Researcher: What is the target, and where does the binder sit?

Modeller: It is glucosamine 6-phosphate N-acetyltransferase from Aureobasidium pullulans. A nanobody pairs its CDR3 with a target strand and covers a neighbouring helix. All structures and mutation effects here are computed predictions, not measurements.

Researcher: The target sequence is: MKTKGKEWYHCIVIDDGEKIIGAATMIVDRKFIQNFTTIAHVEEVCISSSHQKQGLGLLLINALNALAMESLGVDKLILNCSEDNVGFYEKCGYERAGVQMRVERKKKK

The starting nanobody, numbered sequentially rather than by an antibody scheme, is: EVQLQASGGGLVQAGGSLRLSCAASGSDSSVFMRAWYRQSPGKERELVAKSLGGSTYYADSVKGRFTISNDAAKNTVDLQMNSLKPEDTAVYYCNAFYLEPEGGLSRLHLVWGQGTQVTVSS

Structure prediction before any mutation:
Amino acid sequence: MKTKGKEWYHCIVIDDGEKIIGAATMIVDRKFIQNFTTIAHVEEVCISSSHQKQGLGLLLINALNALAMESLGVDKLILNCSEDNVGFYEKCGYERAGVQMRVERKKKK
Amino acid sequence: EVQLQASGGGLVQAGGSLRLSCAASGSDSSVFMRAWYRQSPGKERELVAKSLGGSTYYADSVKGRFTISNDAAKNTVDLQMNSLKPEDTAVYYCNAFYLEPEGGLSRLHLVWGQGTQVTVSS
Repeated sequence: MKTKGKEWYHCIVIDDGEKIIGAATMIVDRKFIQNFTTIAHVEEVCISSSHQKQGLGLLLINALNALAMESLGVDKLILNCSEDNVGFYEKCGYERAGVQMRVERKKKK
Repeated sequence: EVQLQASGGGLVQAGGSLRLSCAASGSDSSVFMRAWYRQSPGKERELVAKSLGGSTYYADSVKGRFTISNDAAKNTVDLQMNSLKPEDTAVYYCNAFYLEPEGGLSRLHLVWGQGTQVTVSS
């Protein structure tokens, strides 16, 4: 029996038997409106520079998607990425859905 | 605790065919990216074919001759090898990543099967 993890935060790592060579995190957000839709925000995706171009990014995101939707009851995963990475996430099953908007607290000066 | 078992190797004449099979046991829901590698004596292990989520990749030396496929009934990933050449002689290994969930941190572990010998005679 494994201890129950945090409901709102999950990390997945790739372990090659010697070291961690990739990681991704997601923040699980349970909406109290909209029929209790559960949305995961995918963040902090990285693959070790020495292991890029080996399909590990696709592996990592596909495993994360499966964990979210099949084990955690997530209805939708969302993320923000640069234009350079849109093609990669499309291979992972994501689609362009909108644009990020932000406002920041003004700093002094 | 996932174990991979490769089978189906043997001796075959050049131009012949063999079918290798990689079976997973121990945990059935957490295995990702199954691939076949091979290693000839004195050489490094090389990727032959891999399958992830319906996408496939083949080394240039085997394109058009080898086919990787899933057999859901047997829970295996198979490698059909046609038009075999003496250069294909090697020990063939399968591998996969196994997802070990653990609360807020899950690990994808690389797991290897035991090798199966393929020998192609001229």

What do binder mutations F32Y and E100P do? Phe32 lies against target Leu59, Ala63 and Ala66, while Glu100 has no stable contact.

Modeller: The variant is predicted to bind far worse, with no reliable pose. A hydroxyl may not suit that nonpolar patch, or proline may distort CDR3.

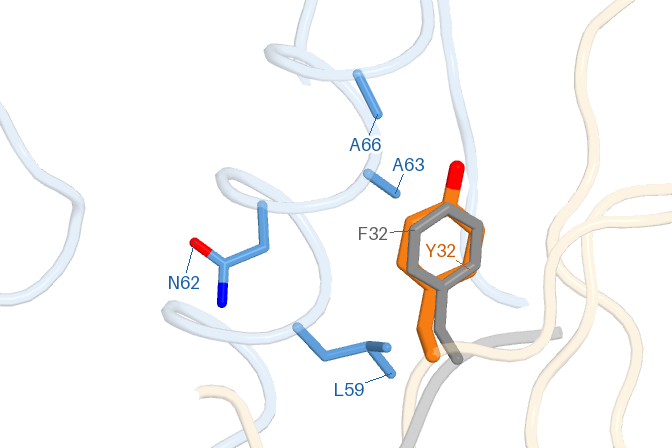
F32Y near target Leu59, Ala63 and Ala66, with the old side chain gray, the new orange and target residues blue. Each close-up shows one of several predicted models, with close polar atoms joined by dashes; the text counts only contacts that most of the models share.

Researcher: And R107F with L108S? Arg107 touches target Val13 and forms a salt bridge with Asp15. Leu108 nestles among target Ile12, Ile14, Leu59, Leu60 and Ala63, its backbone hydrogen-bonded to Val13 and Asp15.

Modeller: Predicted binding is far worse, and placement is uncertain. Serine probably underfills the hydrophobic pocket, and phenylalanine cannot form the salt bridge.

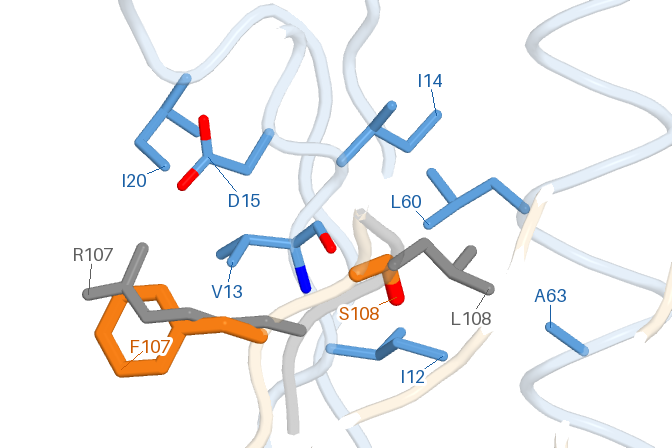
L108S and R107F overlaid on the earlier pose, near target Ile12, Ile14 and Asp15.

Researcher: What about G104N? Gly104 shares a backbone hydrogen bond with target Cys11.

Modeller: It is predicted to bind better and becomes the baseline. Asn104 keeps that bond and adds others to the backbone of target Lys6 and Tyr9, which likely explains the gain.

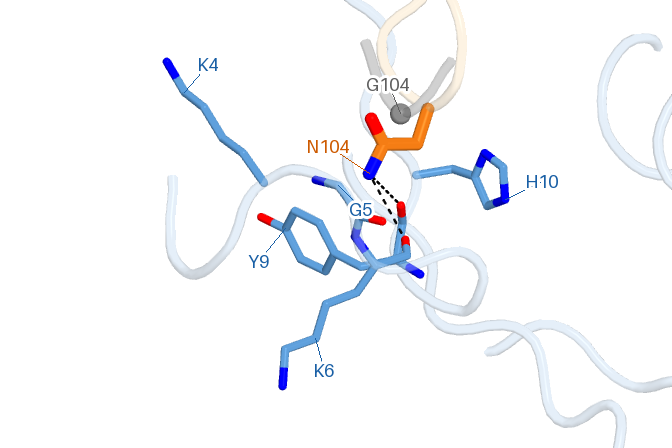
G104N beside target Lys6 and Tyr9.

Researcher: How do L52I and S55K fare? Leu52 rests on target Leu58 and Leu59, and Ser55 grazes Leu58.

Modeller: Predicted binding is about the same, so the baseline stays. Ile52 adds target Gly55, Lys55 finds no steady partner, and binder Phe32 and Met33 lose some helix contacts. These changes may offset each other.

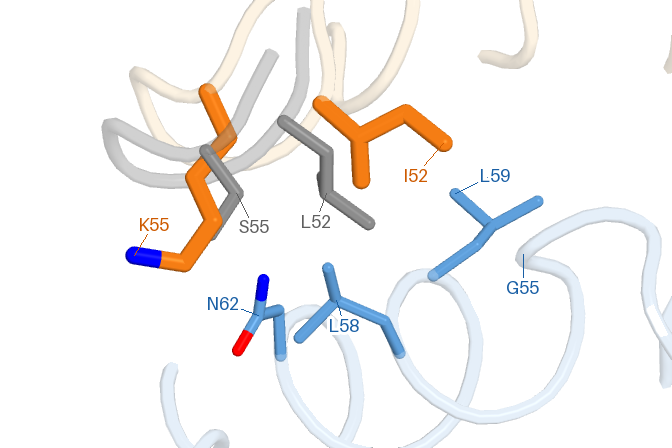
L52I and S55K near target Gly55, Leu58 and Leu59.

Researcher: Consider F32I, F97H, G103I and L110I. Phe32 covers the helix, Phe97 meets target Ile14, Leu56 and Leu59, and Gly103 brushes target His10. Leu110 pairs with the target backbone at Asp15 and touches Asp16.

Modeller: This variant is predicted to bind far worse, without a dependable pose. Replacing both phenylalanines may weaken hydrophobic packing, though no mutation is isolated.

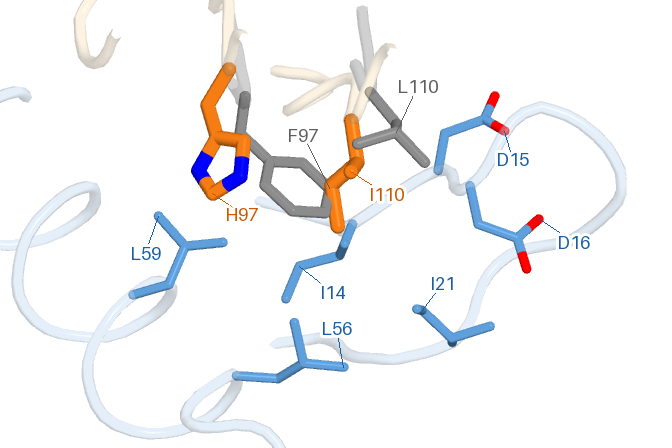
L110I and F97H near target Ile14, Asp16 and Leu59.

Researcher: What of R107Q and L108V, at the salt bridge and pocket?

Modeller: Far worse binding is predicted, and the pose is unresolved. Glutamine lacks the charge, and valine may be too short for the pocket.

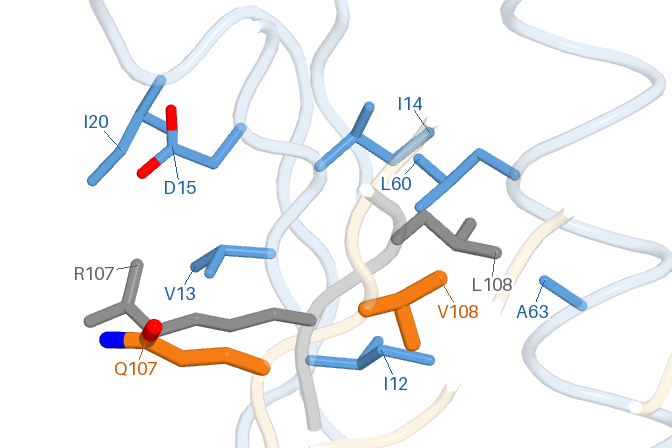
L108V and R107Q near target Ile12, Ile14 and Asp15.

Researcher: And L52F, F97H, N104G and L108F? Leu52, Phe97 and Leu108 all touch target Leu59, while Asn104 bonds to the target backbone.

Modeller: They give far worse predicted binding and no trustworthy placement. Glycine undoes the earlier gain, and the new phenylalanines may crowd the helix.

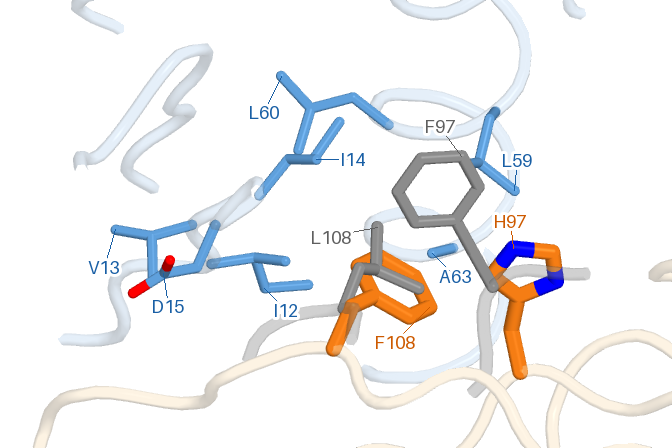
L108F and F97H near target Ile14, Leu59 and Leu60.

Researcher: Take F97V, G103N, S106D and L108V. Phe97 and Leu108 share target Ile14, Gly103 skims His10, and Ser106 pairs with the target backbone at Cys11 and Val13.

Modeller: The variant is predicted to bind far worse, its pose uncertain. The valines may leave gaps, and aspartate would bring charge near nonpolar side chains.

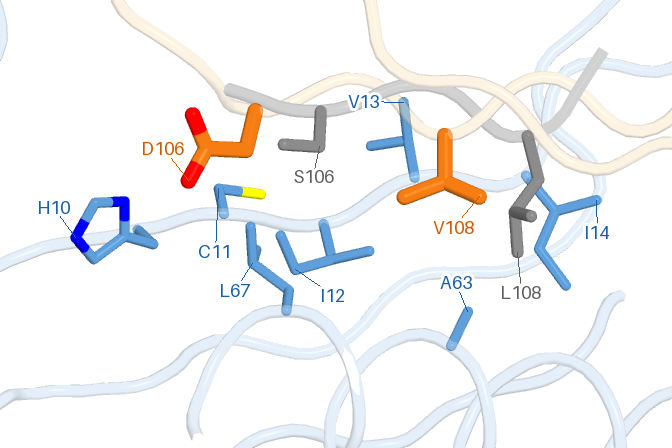
L108V and S106D near target Cys11, Ile12 and Val13.

Researcher: What happens with F32M, F97P, N104S and R107L? These replace both helix-facing phenylalanines, the hydrogen-bonding asparagine and the salt-bridging arginine.

Modeller: Modelled binding is far worse, with no credible pose. Proline could disrupt the binder strand leading into CDR3, but any of the four may contribute.

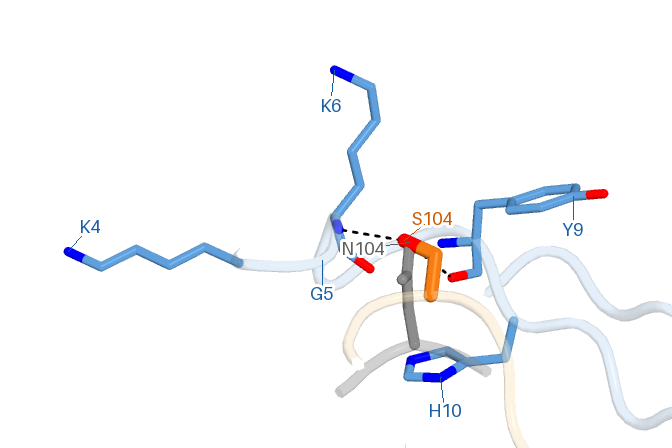
N104S beside target Lys6 and Tyr9.

Researcher: How about F97Y, L99M, L105Y and L110D? Phe97 spans strand and helix. Leu99 touches target Ile12, Leu105 covers target Cys11 and Val13, and Leu110 meets target Asp15 and Asp16.

Modeller: This one is predicted to bind worse. Met99 retains Ile12, but Tyr97 keeps only Leu59, Tyr105 merely grazes Cys11, and Asp110 disengages, plausibly repelled by the target's two aspartates.

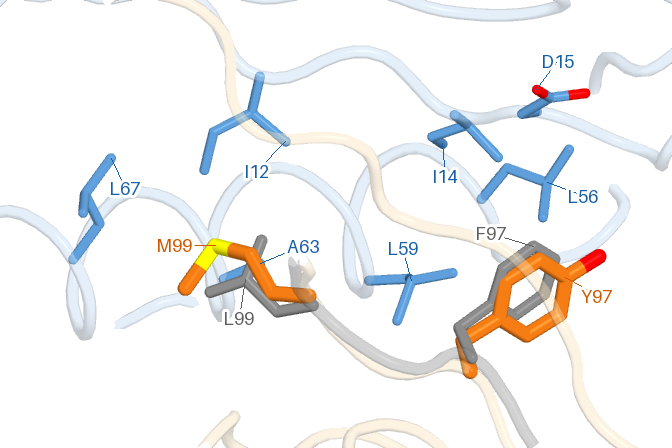
F97Y and L99M near target Ile12, Ile14 and Leu59.

Researcher: And N104I with L108P? Both original residues hydrogen-bond to the target strand, and Leu108 fills the pocket.

Modeller: Worse binding is predicted, and the pose shifts. Ile104 leans on target Tyr9 and Pro108 keeps much of the pocket, but both lose their hydrogen bonds. Proline has no backbone NH, which probably weakens strand pairing.

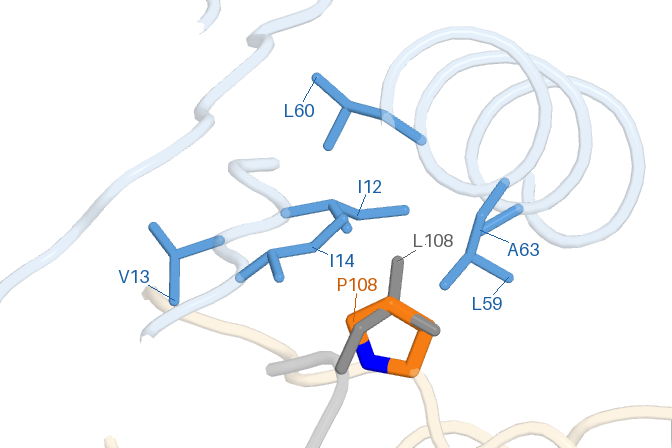
L108P among target Ile12, Ile14 and Leu59.

Researcher: What about L52I with F97Y? Leu52 contacts target Leu58 and Leu59, and Phe97 contacts target Ile14, Leu56 and Leu59.

Modeller: The variant is predicted to bind better, and both mutations join the baseline. Ile52 touches Leu58, Tyr97 holds Ile14 and Leu59, and binder Pro101 reaches target Leu67. The contacts do not clearly explain the gain. Both mutations appeared in discarded variants, so their companions apparently matter.

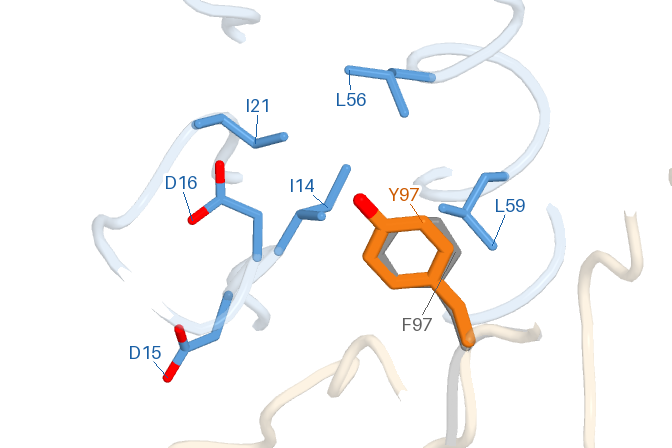
F97Y near target Ile14, Leu56 and Leu59.

Researcher: Consider Y57F, E102S and H109L. Tyr57 and Glu102 lack stable contacts, and His109 just brushes target Asp15.

Modeller: Predicted binding is better, so all three carry forward. Leu109 rests against Asp15, Phe57 grazes target Gly55, and Ser102 stays free. Binder Gly103 and Asn104 gain hydrogen bonds to target His10 and Gly5 respectively, suggesting a better seated CDR3.

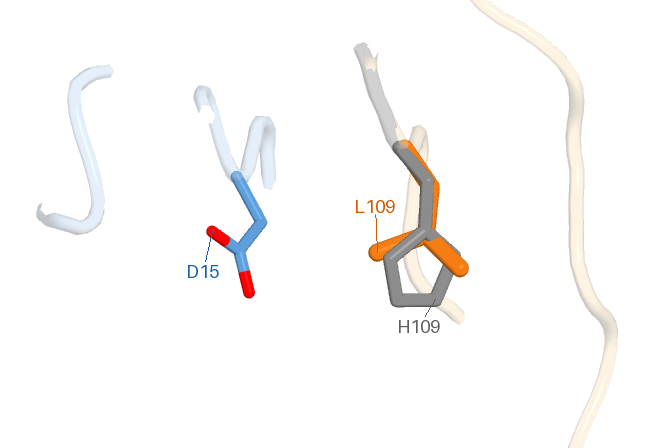
H109L beside target Asp15.

Researcher: What follows from Y97I, P101A, N104Y and L105F? Tyr97 touches target Ile14 and Leu59, and Pro101 skims Leu67. Asn104 bonds to target Gly5, Lys6, Tyr9 and Cys11, while Leu105 covers Cys11 and Val13.

Modeller: The variant is predicted to bind far worse, in a shifted pose. Phe105 keeps its partners, but Ile97 loses Ile14, Ala101 disengages, and Tyr104 lacks the bonds to Gly5 and Tyr9. A bulky ring may fit there less well than a compact amide.

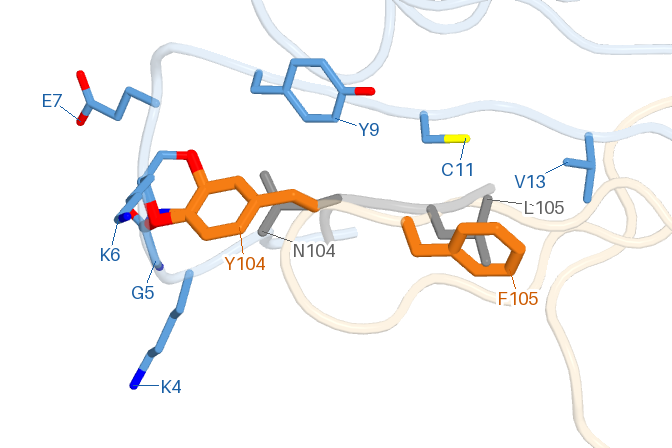
N104Y and L105F near target Lys6, Tyr9 and Val13.

Researcher: And S55N, Y97N, R107K and L109P? In order, the old residues touch target Leu58 lightly, Ile14 and Leu59, Val13, and Asp15.

Modeller: Binding is predicted to be far worse. Asn55 settles on Leu58 and Lys107 keeps Val13, but Asn97 loses Ile14 and Pro109 loses contact. Binder Leu108 and Leu110 give up their backbone bonds to Asp15, suggesting proline unzips this end of the pairing.

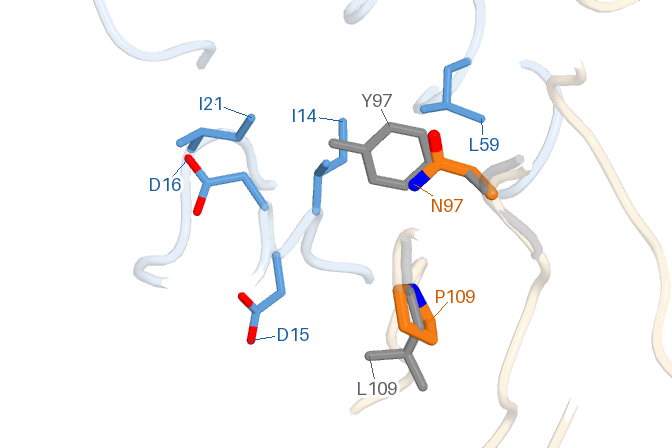
Y97N and L109P near target Ile14, Asp15 and Asp16.

Researcher: What does K50N do? Lys50 hydrogen-bonds to the backbone of target Gln54.

Modeller: It is predicted to bind worse. Asn50 only grazes Gln54, probably being too short to make that bond.

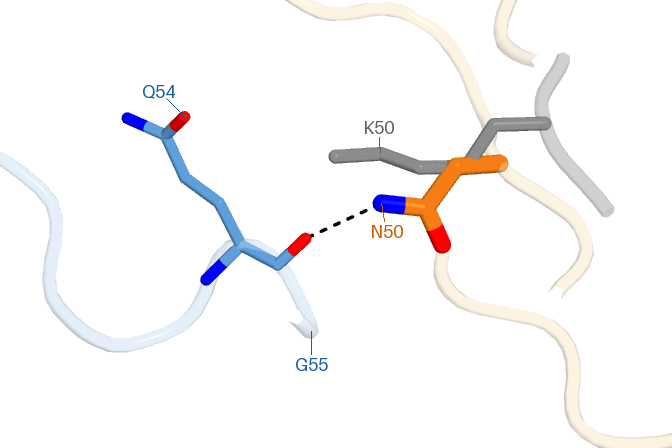
K50N near target Gln54 and Gly55.

Researcher: How about S30R, S55T, P101V and S106A? Ser30 has no steady partner, Ser55 and Pro101 brush target Leu58 and Leu67 respectively, and Ser106 pairs with the strand.

Modeller: Better binding is predicted, and all four are kept. Arg30 forms a salt bridge with target Glu70, Thr55 rests on Leu58, and Val101 still brushes Leu67. Ala106 keeps the pairing and adds target Ile12. These gains presumably outweigh binder Leu99's lost packing and Gly103's lost hydrogen bond, though no single mutation can take credit.

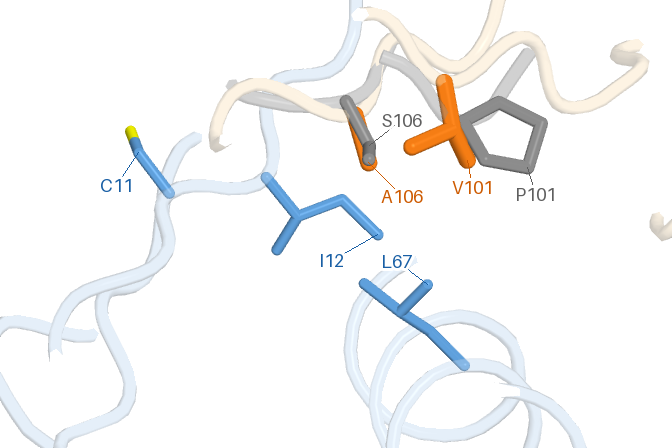
S106A and P101V near target Cys11, Ile12 and Leu67.

Researcher: Which design is best overall?

Modeller: That variant, predicted to bind far better than the start. It carries S30R, L52I, S55T, Y57F, F97Y, P101V, E102S, G104N, S106A and H109L.

Its sequence is: EVQLQASGGGLVQAGGSLRLSCAASGSDSRVFMRAWYRQSPGKERELVAKSIGGTTFYADSVKGRFTISNDAAKNTVDLQMNSLKPEDTAVYYCNAYYLEVSGNLARLLLVWGQGTQVTVSS

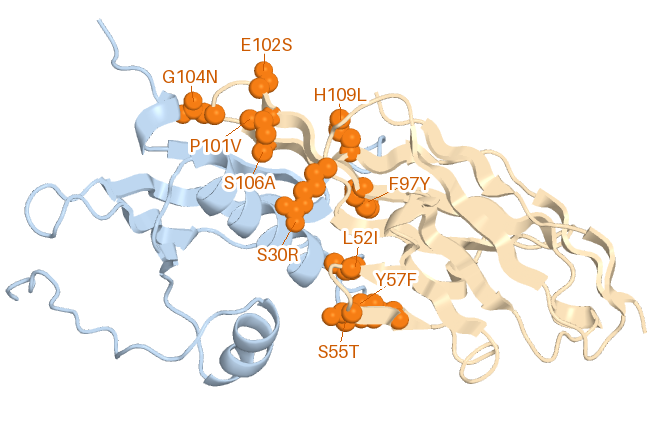
The final complex, with the target pale blue, the binder pale orange and side chains differing from the start as orange spheres.

Researcher: What does this target want from a binder?

Modeller: The predictions favor a CDR3 whose backbone at 104, 106, 108 and 110 pairs with target Cys11, Val13 and Asp15. Single mutations support binder Asn104 and Lys50, a compact amide and a long donor that both reach target backbone.

Combined mutations suggest keeping the binder's Leu108 in the pocket, aromatics at 32 and 97, and aliphatic residues at 52, 105, 106 and 109, with arginines at 30 and 107 facing target Glu70 and Asp15. Every variant replacing Leu108 has worse predicted binding, though none changes it alone.

The predictions disfavor shortening Lys50 to asparagine and, less directly, proline in the paired strand, small residues at 97, and an acid at 110 beside the target's aspartates.